Q: A tyrosine ringed by binder side chains stands out at this site on the target, a DapH/DapD/GlmU-related protein from Porphyromonas.

The target sequence is: MKLLKIETEDGAVIEYRYKDVEQLKRLLPRSLRIKIGSDVELGNYVLIRENVKIGDGCIIGDDVEICSDVKIGNNVQIGAWCTIMDGVRIKDNAYLSPATDVTGE

The starting minibinder, 73 residues long, is: GKSWLELSKKELEEALEREKKKMKKWWKKNKDVVIENQEDYGKGEVPKTEEEFDKQYDEFMKMMKEEHKKKNQ

Co-folded model of the target and the binder:
Amino acid sequence: MKLLKIETEDGAVIEYRYKDVEQLKRLLPRSLRIKIGSDVELGNYVLIRENVKIGDGCIIGDDVEICSDVKIGNNVQIGAWCTIMDGVRIKDNAYLSPATDVTGE
Amino acid sequence: GKSWLELSKKELEEALEREKKKMKKWWKKNKDVVIENQEDYGKGEVPKTEEEFDKQYDEFMKMMKEEHKKKNQ
Repeated sequence: MKLLKIETEDGAVIEYRYKDVEQLKRLLPRSLRIKIGSDVELGNYVLIRENVKIGDGCIIGDDVEICSDVKIGNNVQIGAWCTIMDGVRIKDNAYLSPATDVTGE
Repeated sequence: GKSWLELSKKELEEALEREKKKMKKWWKKNKDVVIENQEDYGKGEVPKTEEEFDKQYDEFMKMMKEEHKKKNQ
């Protein structure tokens, strides 16, 4: 079982306990505008805000925070403990070392 | 708040080793396609060898243990 946290624009925190990402995708309300591609692995304790897209084939480490309006391309590796700030765009095939804070485009 | 800082010392060490193993498998599978110039995405270099990957991750694990100790002093 893994835990995903969602923080909405009004500050509410929603927690999802899930076994696999395909189950999680069915649980997520469409109004959050969170899109997760195929073959994505999410770590434990990930936090995702609204209007986030994660492309195909990504792996997201534990304790990663993905802020609002972030777009992550395909085949991206994001190390544990990263923070991806509002509006960031991450190119296909990117590698982020653990504990990296990404700001701006 | 990051949840890893709320773990016990033993739990944190287990989580770090589990994470390293998982991420190393992914990196090995994909290292040949990773973008070489990633200055926009952070400070760490993209590892090219298993030794470089292990060094990067071991340094990260050391940092996490230090941050955890500071929080739980």

How do they fit together?

A: Every structure and outcome here comes from a prediction model, with no binding measured. That tyrosine is the target's Tyr95, met by the binder's second and third helices and the loop between them. The target's Trp81 lies against the first and third helices, while its acidic Asp62 and Asp63 offer polar contacts.

Q: Does changing binder Trp26 to Leu weaken the interaction?

A: Yes, it is predicted to weaken it greatly. Trp26, in the second helix, lies against the target's Gly57, Cys58, Ile59 and Gln77. With leucine, the binder cannot be placed reliably, so there are no new contacts to compare. The broad indole probably covers a surface that a small branched side chain cannot. The starting design remains the incumbent, the best so far.

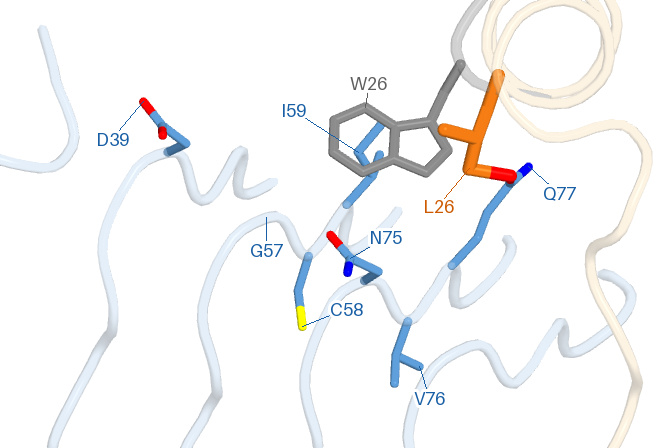
Binder Trp26 to Leu, with the old side chain gray, the new one orange, and target residues including Gly57, Ile59 and Gln77 blue. The close-ups each come from a single predicted structure, whose polar contacts are dashed; the text goes by what most predictions agree on, which may be fewer bonds.

Q: Does Met23 to Tyr undermine what the incumbent does well?

A: Yes, predicted binding suffers. Met23, also in the second helix, touches the target's Ile59 and Gln77, and its backbone hydrogen bonds to Gln77. Tyrosine reaches target Tyr95 instead, and the binder shifts, losing the contacts of its Ser3. A flexible chain may fit here more easily than a rigid ring, and methionine stays.

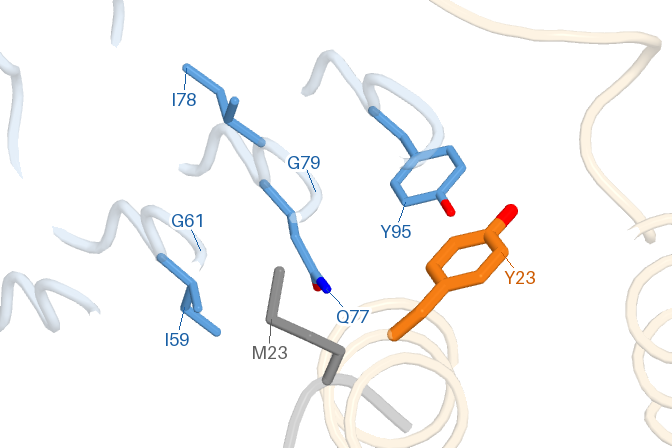
Binder Met23 to Tyr, shown with target Ile59, Gln77 and Tyr95.

Q: Is the mutant with binder Lys2 to Arg predicted to bind better?

A: Yes, it is predicted better and becomes the incumbent. In the first helix, either residue rests against the target's Asp63 and Trp81 and hydrogen bonds to its Thr83 and the backbone of Asp63 and Cys82. Arginine's flat guanidinium is a versatile hydrogen bond donor, but the unchanged contacts do not explain the gain.

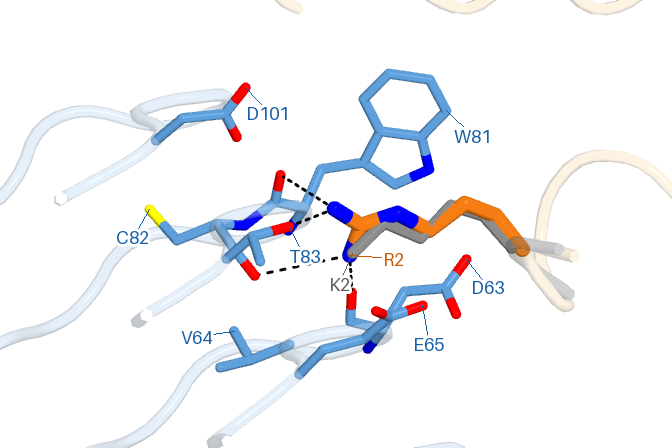
Binder Lys2 to Arg, shown with target Asp63, Glu65, Trp81, Cys82 and Thr83.

Q: Up, down or flat: predicted binding after Phe60 to Trp?

A: Down, so phenylalanine stays. From the third helix, Phe60 nestles among the target's Ala80, Trp81, Pro98 and Ala99. Tryptophan keeps only Ala80 and Pro98, and the binder's Arg2 and Trp4 also lose contacts. The larger ring seems a poor match for this nonpolar patch.

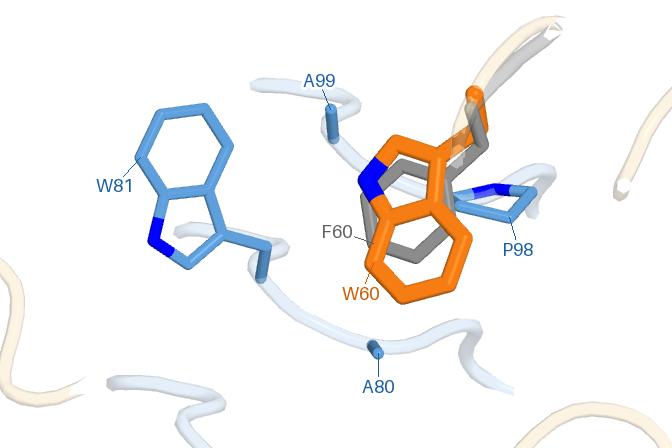
Binder Phe60 to Trp, shown with target Ala80, Trp81, Pro98 and Ala99.

Q: Does Tyr57 to Val loosen the binder's hold?

A: Yes, the modelled interaction is much weaker, and the replacement is dropped. Tyr57, in the third helix, leans on target Pro98, whereas valine finds no lasting partner. Contacts rearrange elsewhere too, with binder Glu19 moving its hydrogen bond from the backbone of target Asp62 to that of Ala80. Aromatic rings stack well on proline, and valine is probably too short to substitute.

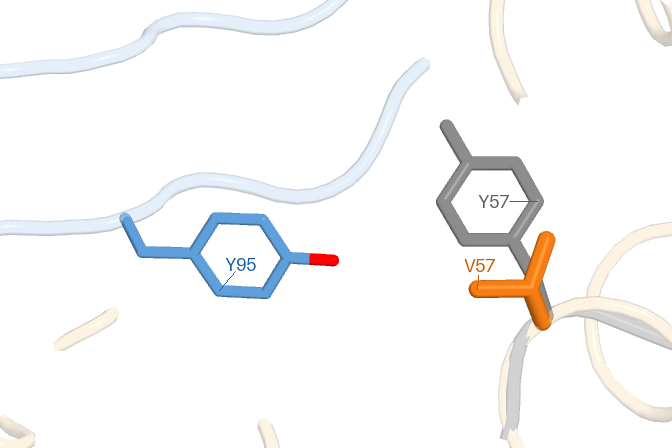
Binder Tyr57 to Val, shown with target Tyr95 and the old binder overlaid on the new pose.

Q: Does Phe60 to Tyr undercut the incumbent?

A: Yes, severely, in the prediction. Tyrosine still meets the target's Ala80, Trp81 and Pro98 but loses Ala99, and binder Trp4 parts from target Tyr45 and Asp62. The only addition is a hydroxyl, which may be hard to accommodate among nonpolar neighbours. The incumbent stands.

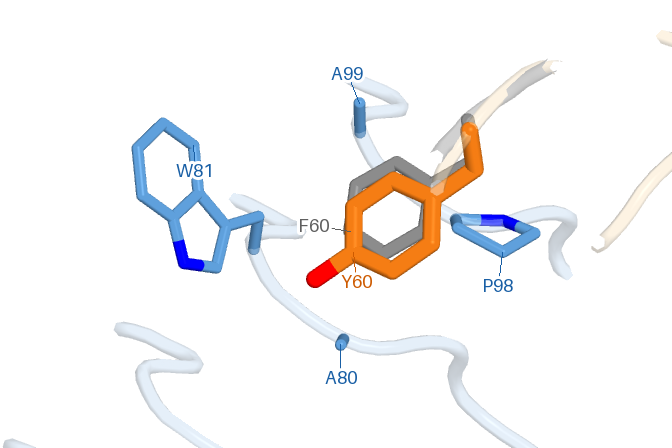
Binder Phe60 to Tyr, shown with target Ala80, Trp81, Pro98 and Ala99.

Q: Is the Lys22 to Asn mutant expected to be the better binder?

A: No, it is predicted far worse, so lysine stays. Lys22, in the second helix, lies along the target's Glu41 and Ile59 and forms a salt bridge with Asp62, despite the like charge of the target's own Lys2 nearby. Asparagine only grazes target Gln77, and the binder repositions. Both length and positive charge probably matter, though this replacement removes them together.

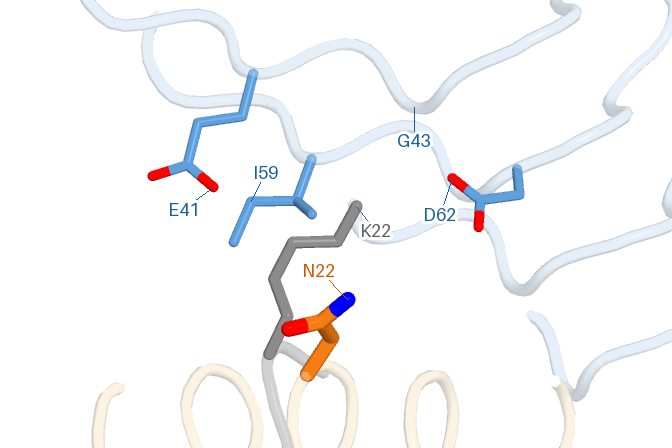
Binder Lys22 to Asn, shown with target Glu41, Ile59 and Asp62.

Q: Does computed binding go up, go down or stay flat after Tyr57 to Trp?

A: It stays flat, and tyrosine is kept. Tryptophan rests on target Pro98 as tyrosine does. Set beside the valine mutant, this suggests that having a ring matters more than its exact size.

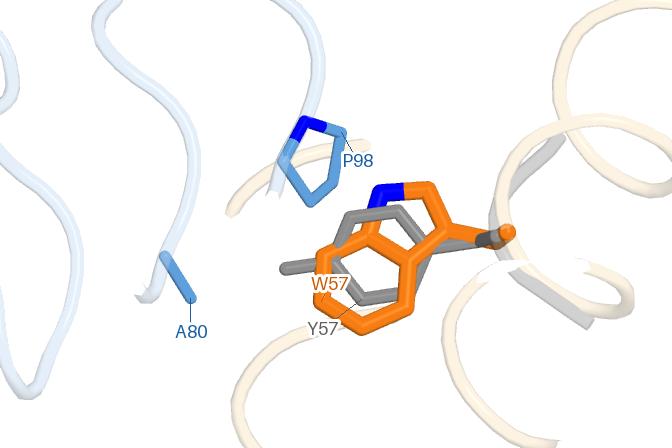
Binder Tyr57 to Trp, shown with target Ala80 and Pro98.

Q: Does binder Arg2 to Glu weaken the interaction?

A: No, the predicted interaction is essentially unaffected, and arginine remains. Glutamate gives up arginine's hydrogen bonds and only brushes target Asp63, while the backbone of binder Gly1 gains a hydrogen bond to target Trp81. That may compensate. Since reversing the charge is tolerated, positive charge seems dispensable here.

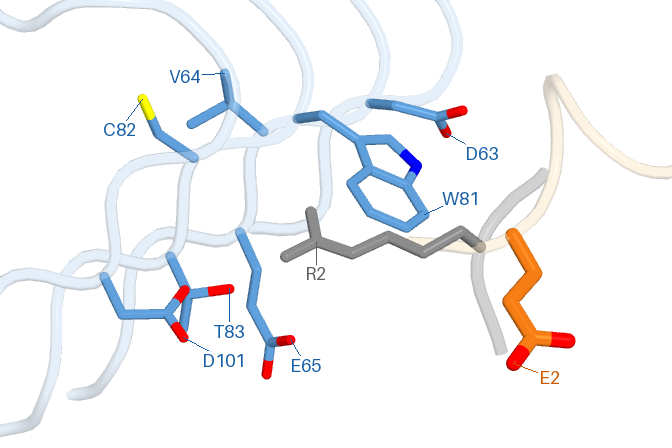
Binder Arg2 to Glu, shown with target Asp63, Glu65, Trp81 and Thr83.

Q: Does Pro47 to Ser undermine the incumbent's fit?

A: Yes, it is predicted to undermine it badly, so proline stays. Pro47, in the loop before the third helix, sits against target Tyr95. Serine makes no persistent contact, and the binder shifts, with its distant Arg2 leaving target Trp81 for Tyr45. Proline likely supplies both a nonpolar surface and stiffness in the loop.

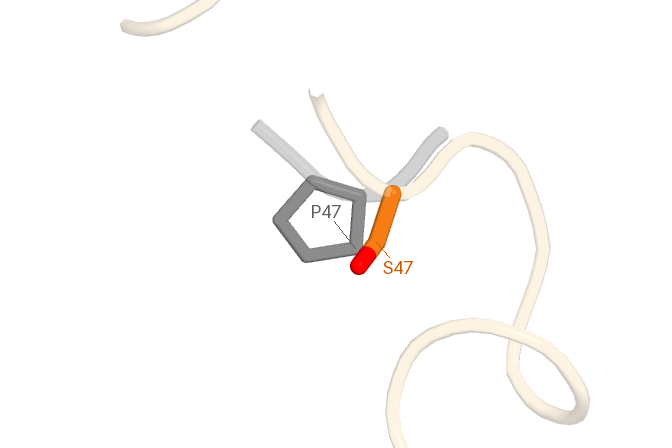
Binder Pro47 to Ser, with the old binder overlaid on the new pose.

Q: Is the Phe60 to Leu mutant predicted to beat the incumbent?

A: No, it is predicted much worse and is set aside. Leucine retains target Pro98 but loses Ala80, Trp81 and Ala99, and the binder settles differently. Being hydrophobic is apparently not enough. Tryptophan, tyrosine and leucine all lose Ala99, which suggests a patch closely matched to phenylalanine's shape.

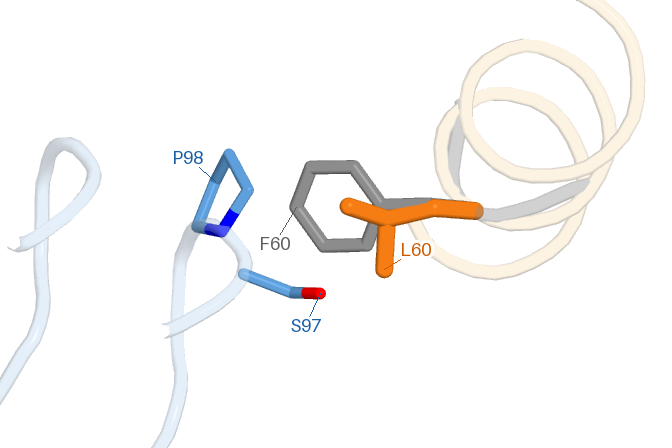
Binder Phe60 to Leu, shown with target Ser97 and Pro98 and the old binder overlaid on the new pose.

Q: Up, down or flat: modelled binding after Leu5 to Met?

A: Flat, so leucine is kept. Either side chain reaches target Trp81 from the first helix, as suits two nonpolar residues of similar size. Binder Gln38 loses its hold on target Tyr95, and binder Met63 its contact with Trp81, at no evident overall cost.

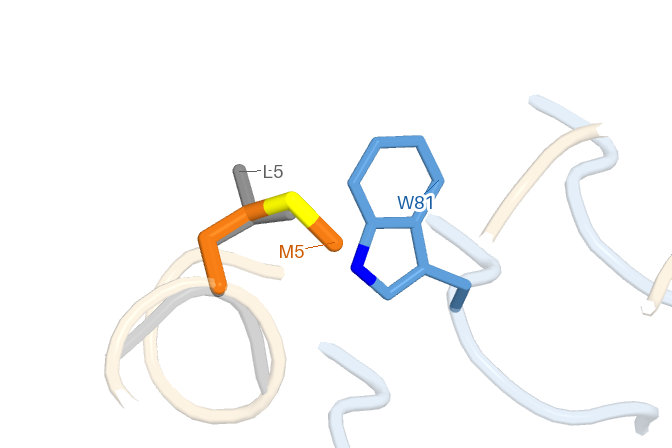
Binder Leu5 to Met, shown with target Trp81.

Q: Does Met64 to Pro weaken the interaction?

A: Yes, the computed interaction is weaker, and methionine stays. Met64, in the third helix, touches target Trp81, while proline has no stable contact. Binder His68 now meets Trp81, but Arg2 loses contacts with both that residue and target Asp63. Proline lacks the backbone hydrogen bond donor a helix uses, so distortion may add to the lost packing.

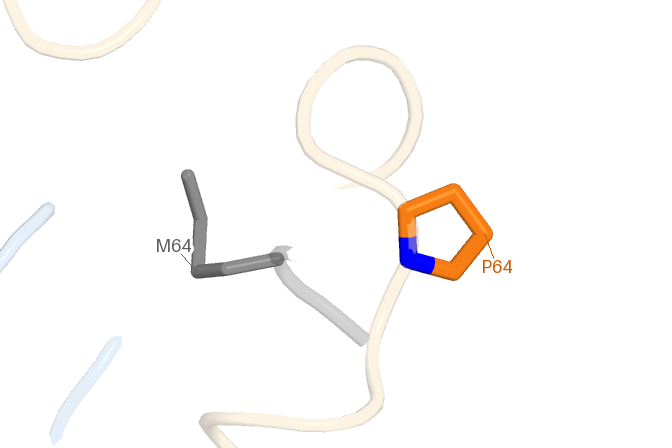
Binder Met64 to Pro, with the old binder overlaid on the new pose.

Q: Does Trp4 to Tyr undermine what the incumbent does well?

A: No, it is predicted to build on it, and this mutant, still carrying Arg2, becomes the incumbent. In the first helix, Trp4 touches the target's Tyr45, Asp62, Asp63, Ala80 and Trp81, hydrogen bonding to Asp62 and, through its backbone, to Asp63. Tyrosine keeps all of this except Ala80. Binder Met23 also gains target Gly61, while binder Leu5 leaves Trp81. The smaller ring and its hydroxyl may suit Asp62 better, though the contacts do not settle the cause.

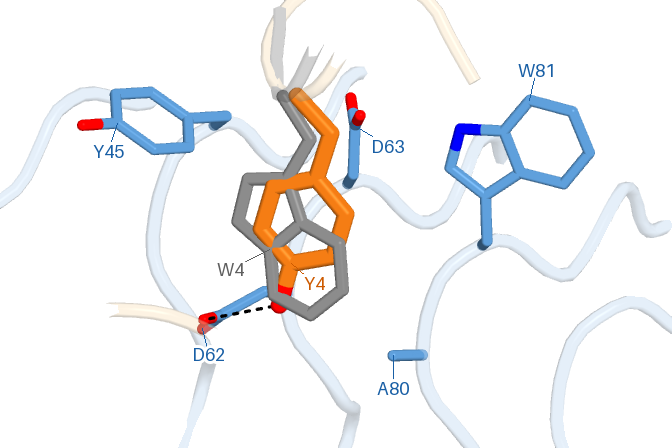
Binder Trp4 to Tyr, shown with target Tyr45, Asp62, Asp63, Ala80 and Trp81.

Q: Is the Glu19 to Lys mutant predicted to be the better binder?

A: No, it is predicted far worse, so glutamate stays. Glu19, in the second helix, fits against the target's Gly61, Asp62 and Ala80 and hydrogen bonds to the Asp62 backbone, despite their like charges. Lysine makes a salt bridge with Asp62 but loses that hydrogen bond, Gly61 and Ala80. Binder Lys22 also loses its own bridge to Asp62, so the new charge pair seems merely to displace an existing one.

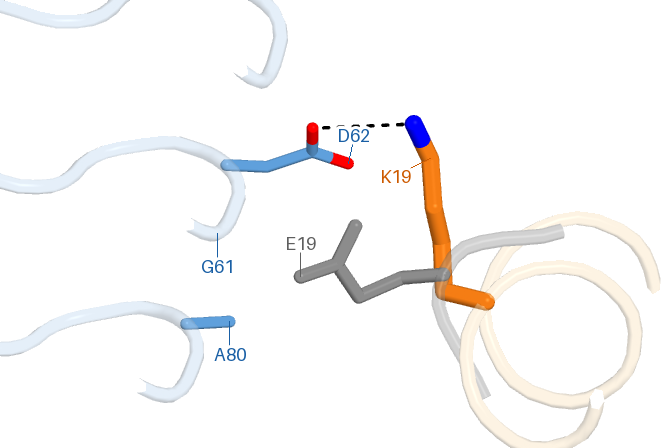
Binder Glu19 to Lys, shown with target Gly61, Asp62 and Ala80.

Q: Up, down or flat: expected binding after Tyr57 to His?

A: Flat, and the incumbent stands. Histidine keeps the contact with target Pro98 and adds a hydrogen bond to target Tyr95, without clear benefit. Again, a ring against the proline appears to be enough.

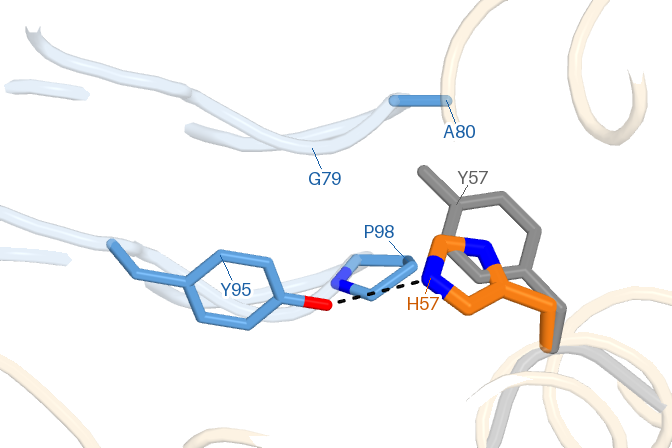
Binder Tyr57 to His, shown with target Ala80, Tyr95 and Pro98.

Q: Which design comes out best overall?

A: The one carrying Lys2 to Arg and Trp4 to Tyr. It is predicted to bind better than the start, with a confidently modelled interface in which its Arg2 now forms a salt bridge with target Glu65.

Its sequence is: GRSYLELSKKELEEALEREKKKMKKWWKKNKDVVIENQEDYGKGEVPKTEEEFDKQYDEFMKMMKEEHKKKNQ

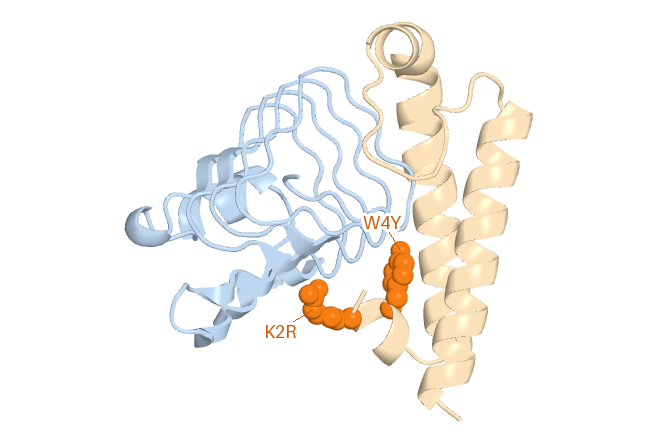
The whole final complex, with the target pale blue, the binder pale orange, and the side chains from Lys2 to Arg and Trp4 to Tyr as orange spheres.

Q: What does this target want from a binder?

A: The predictions favor closely fitted nonpolar side chains: binder Trp26 and Met23 by target Ile59 and Gln77, Pro47 against target Tyr95, and Phe60 between target Trp81 and Pro98. Binder position 57 accepts tyrosine, tryptophan or histidine against that proline. Around target Asp62, they favor tyrosine at binder position 4, Lys22 for the salt bridge and Glu19 for the backbone hydrogen bond. Positions 2 and 5 are more forgiving, although arginine is preferred to lysine at 2.

They disfavor trading the rings at 26, 57 or 60 for smaller aliphatic side chains, enlarging Phe60, putting tyrosine at 23, or placing proline in the helix at 64. They also argue against giving up Pro47 or Lys22, and against making position 19 positive just because the neighbouring target residue is acidic.